# A nanobody against Thermococcus CutA

The target was the divalent-cation tolerance protein CutA from Thermococcus sp., and the binder was a 122-residue nanobody.

Target sequence: MEMILVYTTFPDMETARRIVGELVKKRIIACANLREHDALYIENGDVVEREEIGALIKTEVGKWKELKEEIRRMHPYKTPLLMRIDVDRVNHEYIEWMEKVLG

Starting nanobody: QVQLQESGGGLVQAGGSLRLSCAAAGRTVSDFYMGWFRQAPGKEREFVGTMNPYDGSTYYADSVKGRFIISRDNAKNTVYLQMNSLKPEDTAVYYCAALDVSPRRRKAQTYWGQGTQVTVSS

Here is the predicted structure of the unmutated complex.
Amino acid sequence: MEMILVYTTFPDMETARRIVGELVKKRIIACANLREHDALYIENGDVVEREEIGALIKTEVGKWKELKEEIRRMHPYKTPLLMRIDVDRVNHEYIEWMEKVLG
Amino acid sequence: QVQLQESGGGLVQAGGSLRLSCAAAGRTVSDFYMGWFRQAPGKEREFVGTMNPYDGSTYYADSVKGRFIISRDNAKNTVYLQMNSLKPEDTAVYYCAALDVSPRRRKAQTYWGQGTQVTVSS
């Protein structure tokens, strides 16, 4: 198993919990950490701030294609971030747990 | 800034069908991530299904998948929930929801309709 992290954001916690919950139930992801944050960016020439939920998703490389498709179907944003980070090292016990829950 | 009005609820026999309508006023339904939710007496509100505003992709709770169909008519500014093969456990007040994810808002905003009662008799 090759572990990956995937980062995405959601507009609020209710939406994040529902979508992440479906991905866990389908065994597309092993888990995700949900955290509130402020996003700052330009909109019509002004810096704006938006409250969002960051989702740090933990899964394996074989789930990447399916995860992309499910996010496209469920995500409320037109162009949601879906950033994959390959994991160089992880403790073996965590990999064993991930194999069990994804399996 | 958007007003949602559900209609089409009523009493139906198990195995029957109903189509719920959610008419929007003030703004266009295609501006929102649209959803249907339901609440049975004494229970928490439950997700039923959603429609992605960008390509029309739908997603459903397992309890209704294959039986319920969400559609949209932009000309009438209305979203529908076609409910087929109804069961007594589908009895609930059904709510339409519009999630505004406009980048200009500090917080995402959800607008709710007042609900329409669906009762499925055995």

Residues are numbered sequentially along each chain, without an antibody numbering scheme. All structures and outcomes here are computational predictions, untested by experiment.

In the starting design, CDR1 and CDR2 lay against a helix of the target at Arg72 to Met74 and the following loop, Pro76 to Lys78. Framework Phe47 rested on the target's helical Arg18. CDR3 covered target Pro11 and reached strands carrying Tyr41, Arg50 and the acidic Asp38, Glu49 and Glu51. Each mutant altered the nanobody and was compared with the best design so far.

## 1. Arginine 105 to glutamate

Arg105 in CDR3 only grazed target Glu49 and Arg50. Predicted binding was unchanged, and the starting design was kept. The glutamate's backbone hydrogen-bonded to target Arg50, and binder Asn52 gained a bond to the target backbone, while binder Tyr54 and Ser102 lost their hydrogen bonds. The gains and losses may have balanced.

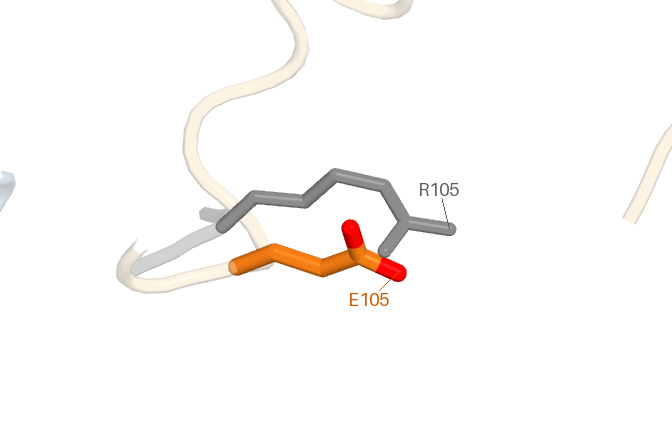
Arginine 105 to glutamate, with the old side chain gray and the new one orange; target residues, blue in these close-ups, are too distant to appear here. The close-ups each come from a single predicted structure, whose polar contacts are dashed; a bond that most other predictions lack is treated as absent in the text.

## 2. Tyrosine 54 to serine

Tyr54 in CDR2 lay against target Tyr77 and Lys78 and hydrogen-bonded to the backbone at Pro76 and Lys78. The mutant performed about equally in silico and was not adopted. Serine kept only the packing on target Lys78, so the ring and its hydrogen bonds appeared dispensable in this setting.

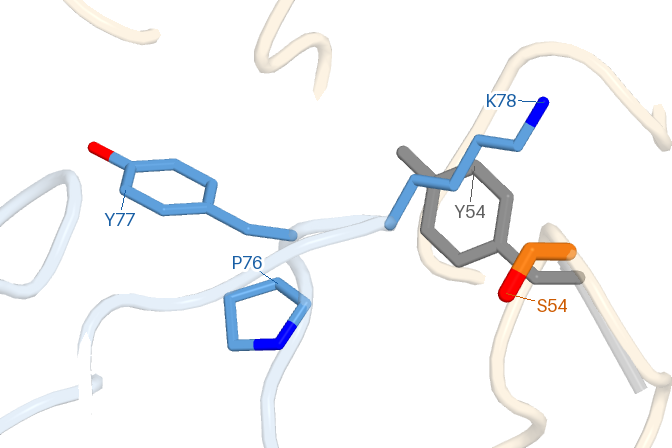
Tyrosine 54 to serine, beside target Pro76, Tyr77 and Lys78.

## 3. Tyrosine 33 to leucine and tyrosine 54 to alanine

Tyr33 in CDR1 packed against target Met74 and Pro76 and hydrogen-bonded to the Met74 backbone, while Tyr54 held the adjoining loop. Predicted binding was reduced. Leucine touched only target Pro76 and alanine only Lys78, and neither side chain could form a hydrogen bond. The tolerance of serine at 54 cast suspicion on position 33, though the mutations were not separated.

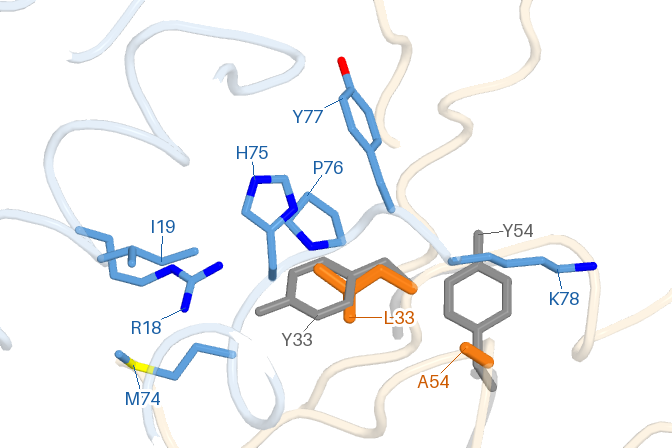
Tyrosine 33 to leucine and tyrosine 54 to alanine, with target Arg18, Ile19 and Met74 to Lys78.

## 4. Proline 103 to serine

Pro103 in CDR3 packed against target Tyr41 and Glu43, and its backbone hydrogen-bonded to Tyr41. Predicted binding stayed about level, so proline remained. Serine merely brushed target Arg50, and binder Tyr54 lost its hydrogen bonds. The contacts did not explain why these losses cost so little.

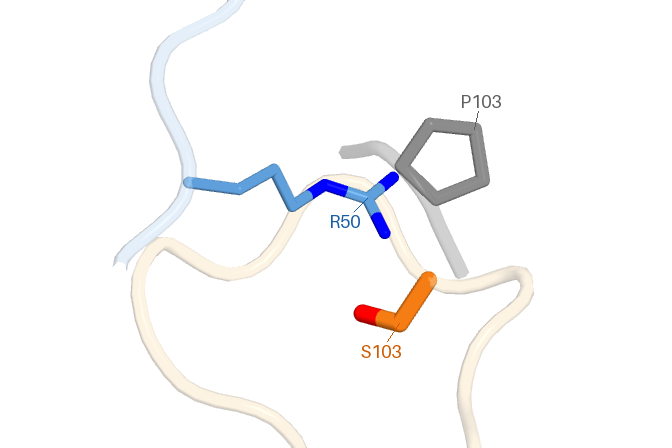
Proline 103 to serine near target Arg50, with the old binder laid onto the new pose.

## 5. Tyrosine 33 to aspartate

This mutation replaced the ring that rested on target Met74 and Pro76. The mutant underperformed badly in silico, and no reliable pose emerged. A carboxylate would probably be costly to bury against these nonpolar side chains, and it cannot donate a hydrogen bond to a backbone carbonyl.

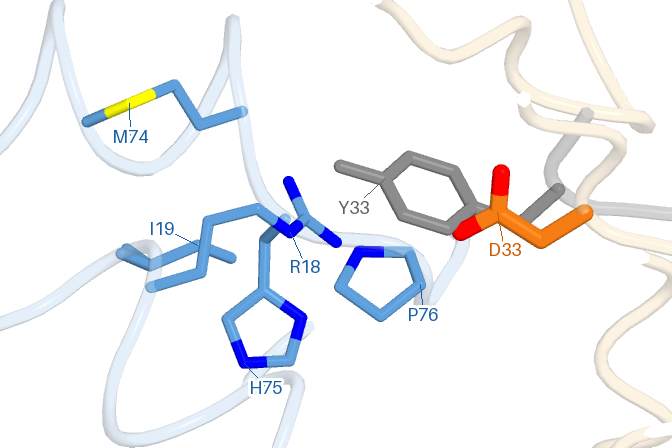
Tyrosine 33 to aspartate, with target Arg18, Ile19, Met74, His75 and Pro76.

## 6. Tyrosine 54 to arginine and alanine 108 to isoleucine

Tyr54 lay on target Tyr77 and Lys78, and Ala108 in CDR3 sat against target Pro11. Predicted binding was greatly reduced, with no dependable model of the complex. Arginine may have been repelled by target Lys78, or the branched isoleucine may have lacked room; either could have been responsible.

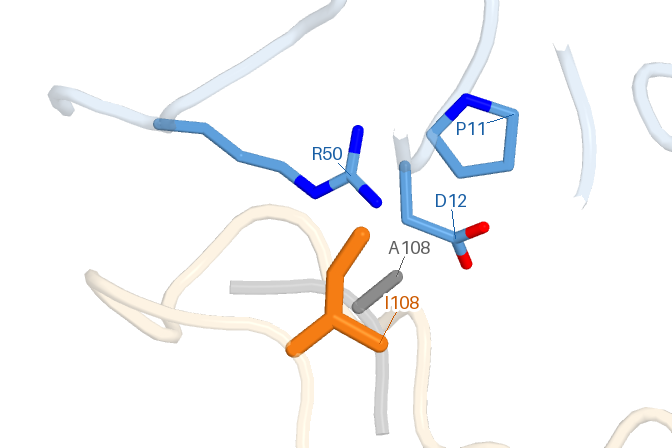
Alanine 108 to isoleucine, with target Pro11, Asp12 and Arg50.

## 7. Tyrosine 33 to arginine

The tyrosine contacting target Met74 and Pro76 was next exchanged for a long, basic side chain. This mutant fell far behind the starting design in silico and could not be placed with confidence. Together with the aspartate result, that suggested the site disfavored charge of either sign.

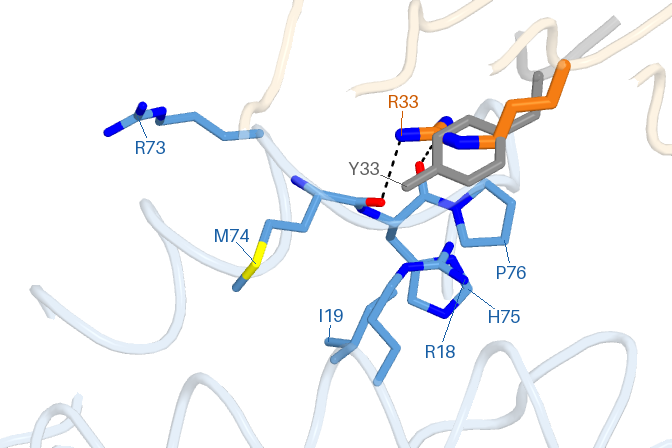
Tyrosine 33 to arginine, with target Arg18, Ile19 and Arg73 to Pro76.

## 8. Tyrosine 33 to leucine and arginine 104 to aspartate

Tyr33 bridged target Met74 and Pro76, whereas Arg104 in CDR3 only skimmed target Glu43 and Asn44. The pair reduced predicted binding. Leucine again touched only target Pro76, and aspartate found no steady partner. Binder Tyr54 lost its hydrogen bonds, and Pro103 no longer packed on target Tyr41. Both leucine mutants had now underperformed, hinting that position 33 needed a hydrogen bond, although leucine was never tested alone.

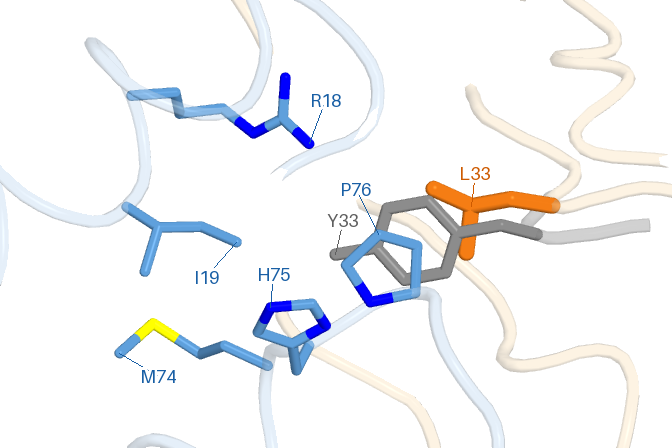
Tyrosine 33 to leucine, with target Arg18, Ile19 and Met74 to Pro76.

## 9. Tyrosine 33 to asparagine and threonine 58 to glutamine

Tyr33 hydrogen-bonded to the backbone of target Met74, and Thr58 in CDR2 used its own backbone to bond to target Arg73. Predicted binding was improved, and this mutant became the best design so far, carrying both mutations forward.

Asparagine packed against target Pro76 and hydrogen-bonded to its backbone, while glutamine made only glancing contact with Arg73. Binder Tyr54 and Tyr59 lost their hydrogen bonds to target Lys78 and Lys26, respectively. Like tyrosine, asparagine is an uncharged hydrogen-bond donor, which may be what this site required. The gain could not be assigned to either mutation alone.

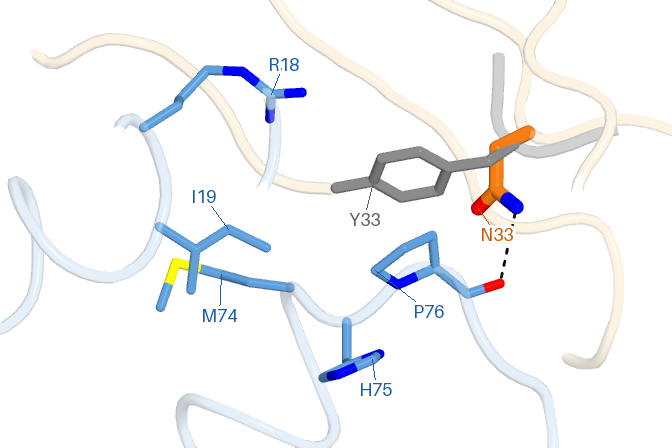
Tyrosine 33 to asparagine, with target Arg18, Ile19 and Met74 to Pro76.

## 10. Serine 57 to tyrosine

In the new best design so far, Ser57 in CDR2 lightly touched target Arg72 and Arg73. The mutant underperformed in silico. Tyrosine packed against both arginines and hydrogen-bonded to Arg73, so the added contacts did not account for the decline.

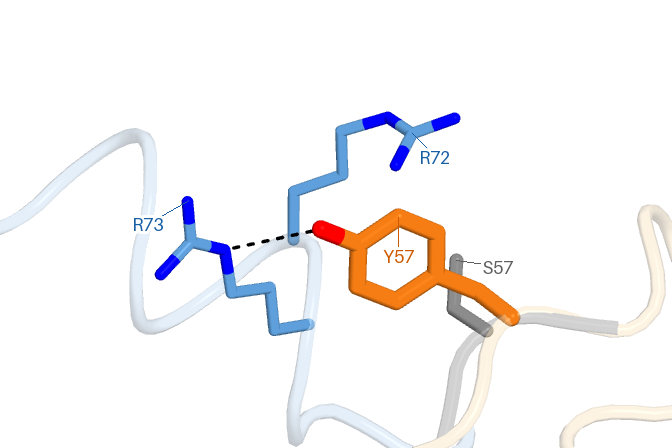
Serine 57 to tyrosine, beside target Arg72 and Arg73.

## 11. Tyrosine 59 to asparagine

Tyr59 in CDR2 rested on target Met74. With asparagine there, predicted binding was reduced. The amide still touched Met74 and added a hydrogen bond to target Arg73, but it was probably a poor substitute for a broad aromatic face against methionine.

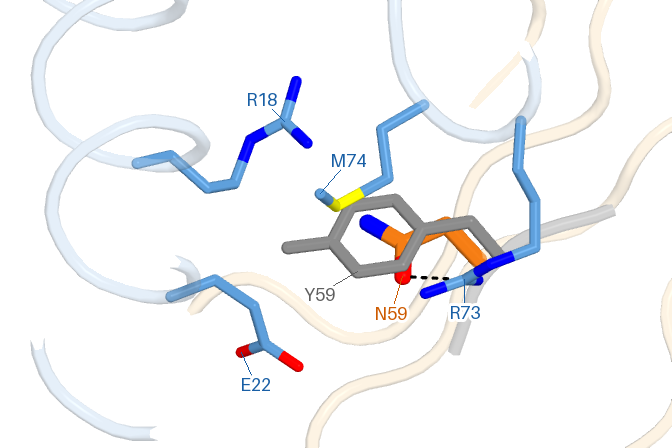
Tyrosine 59 to asparagine, with target Arg18, Glu22, Arg73 and Met74.

## 12. Tyrosine 59 to glycine

Here the side chain covering target Met74 was removed altogether. Predicted binding dropped sharply. Glycine scarcely reached target Arg73 and Met74. Binder Ser57 gained a hydrogen bond to target Arg72, but Asn33 lost its bond to Pro76 and Arg104 its packing on Glu43. The ring may therefore have helped seat the wider interface.

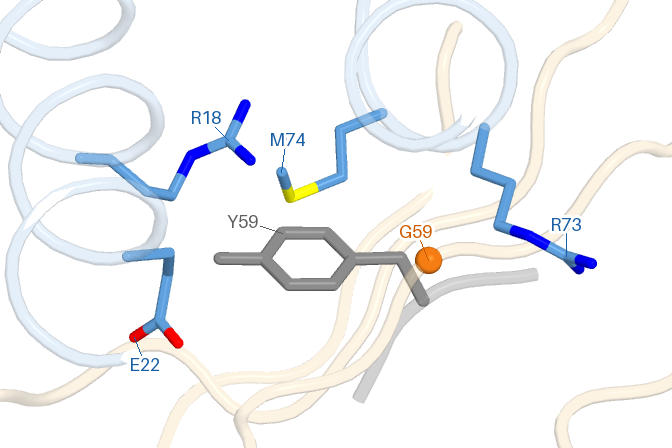
Tyrosine 59 to glycine, with target Arg18, Glu22, Arg73 and Met74.

## 13. Alanine 108 to tyrosine

The methyl group of Ala108 sat against target Pro11. The mutant underperformed by a wide margin in silico. Tyrosine packed on target Pro11, Arg50 and Tyr77 and hydrogen-bonded to Arg50 and Tyr77. However, binder Val101 lost its contact with Pro11 and its backbone bond to Arg50, and binder Pro103 traded packing on Tyr41 for a backbone bond to Arg50. The large ring apparently made its contacts by displacing the rest of CDR3.

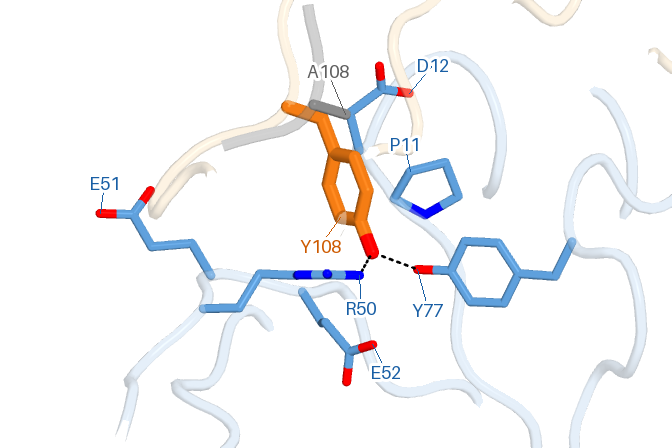
Alanine 108 to tyrosine, with target Pro11, Asp12, Arg50 to Glu52 and Tyr77.

## 14. Tyrosine 59 to histidine

The tyrosine on target Met74 was exchanged for a smaller, more polar ring. Predicted binding was again reduced. Histidine packed against target Arg73 and Met74, and binder framework residues Asp62 and Lys65 no longer lay close to the like charges of target Glu22 and Lys26. That relief evidently did not compensate, consistent with a preference for a larger ring on the methionine.

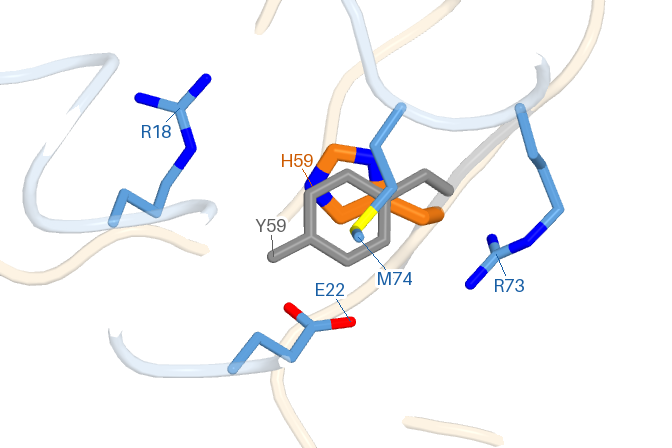
Tyrosine 59 to histidine, with target Arg18, Glu22, Arg73 and Met74.

## 15. Alanine 108 to phenylalanine

The alanine against target Pro11 was replaced with a purely nonpolar ring. A large reduction in predicted binding followed, and no trustworthy pose was found. Since tyrosine had also fared poorly, bulk was a likelier cause than the hydroxyl. Crowding could also explain the earlier isoleucine-containing mutant.

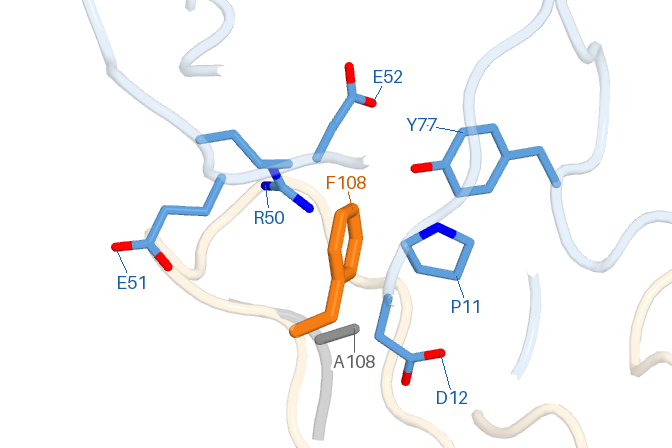
Alanine 108 to phenylalanine, with target Pro11, Asp12, Arg50 to Glu52 and Tyr77.

## 16. Arginine 105 to leucine

Arg105 made only marginal contact with target Arg50. The mutant outperformed the best design so far in silico and took its place. Leucine itself just grazed target Glu49 and Arg50, and binder Arg104 stopped packing on target Glu43, so the contacts offered no clear explanation. Removing a positive charge near Arg50 may have helped, but glutamate had done so in the starting design without benefit.

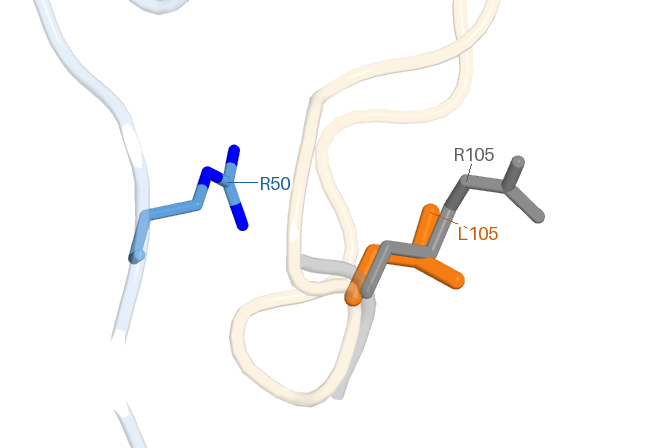
Arginine 105 to leucine, near target Arg50.

## 17. Valine 101 to serine and arginine 106 to isoleucine

In CDR3, Val101 packed against target Pro11, Pro76 and Tyr77, while Arg106 formed salt bridges with target Asp38, Glu49 and Glu51. Predicted binding was severely reduced.

Serine kept the valine's contacts except that with target Pro76, whereas isoleucine retained only a backbone hydrogen bond to Glu51. Binder Asn33 and Tyr54 lost their bonds to target Pro76, although binder Leu99 gained packing there and Asn52 bonded to the target's His75 backbone. Leaving the acidic cluster without its arginine was a plausible main cause, but neither mutation was tested alone.

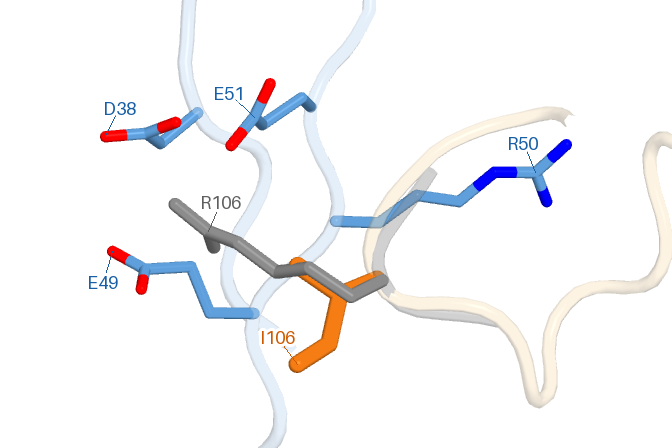
Arginine 106 to isoleucine, with target Asp38, Glu49, Arg50 and Glu51.

## 18. Tyrosine 54 to phenylalanine and serine 57 to aspartate

Tyr54 packed on target Tyr77 and Lys78 and hydrogen-bonded to the Pro76 backbone, while Ser57 now hydrogen-bonded to target Arg72. The double mutant underperformed in silico and was set aside. Phenylalanine kept the packing without the hydrogen bond, and aspartate formed a salt bridge with target Arg72. Binder Asp55 already paired with that arginine, so another acid may have added little beyond repulsion. The lost hydroxyl at 54 could also have contributed.

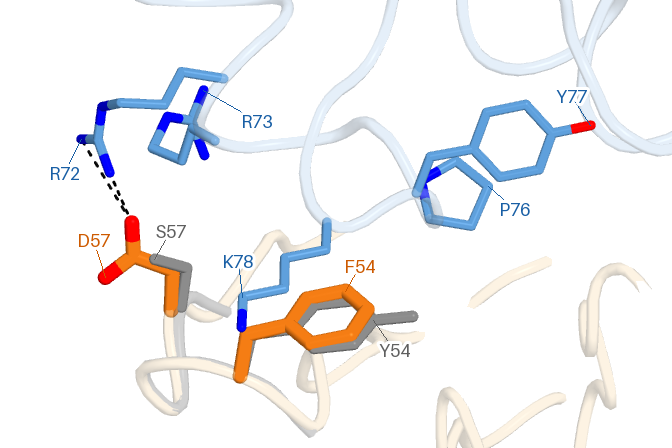
Tyrosine 54 to phenylalanine and serine 57 to aspartate, with target Arg72, Arg73 and Pro76 to Lys78.

## The final design

The best design overall was mutant 16, which combined tyrosine 33 to asparagine, threonine 58 to glutamine and arginine 105 to leucine. It far outperformed the starting design in silico, and its interface was predicted with confidence.

Final nanobody: QVQLQESGGGLVQAGGSLRLSCAAAGRTVSDFNMGWFRQAPGKEREFVGTMNPYDGSQYYADSVKGRFIISRDNAKNTVYLQMNSLKPEDTAVYYCAALDVSPRLRKAQTYWGQGTQVTVSS

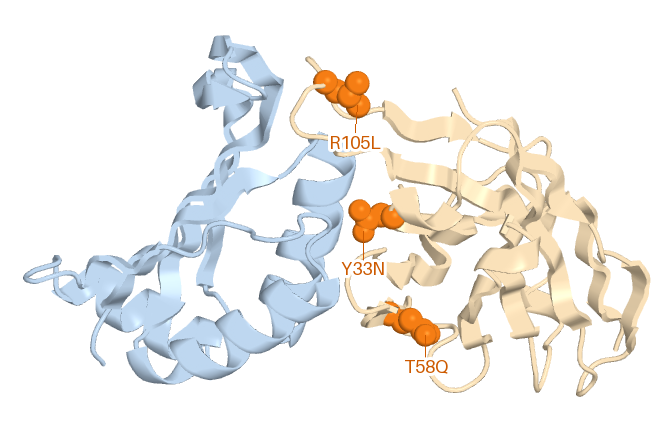
The final complex, with the target pale blue, the binder pale orange and the side chains that differ from the start as orange spheres.

## What this target wants from a binder

The predictions favored an uncharged hydrogen-bond donor at binder position 33, facing the target backbone around Met74 and Pro76, a tyrosine at 59 against target Met74, and a small residue at 108 beside target Pro11. They also supported keeping binder Arg106 on the target's acidic cluster and Val101 on its Pro11, Pro76 and Tyr77, although these were changed only together. Serine was preferred at 57, next to the untested salt bridge between binder Asp55 and target Arg72. Binder positions 54 and 103 each tolerated serine in the starting design, and leucine was favored at the peripheral position 105.

The changes to avoid were charge at 33, smaller side chains at 59, and bulk at 57 or especially 108. Extra contacts at a mutated residue were a poor guide to predicted binding, particularly when neighboring residues lost theirs.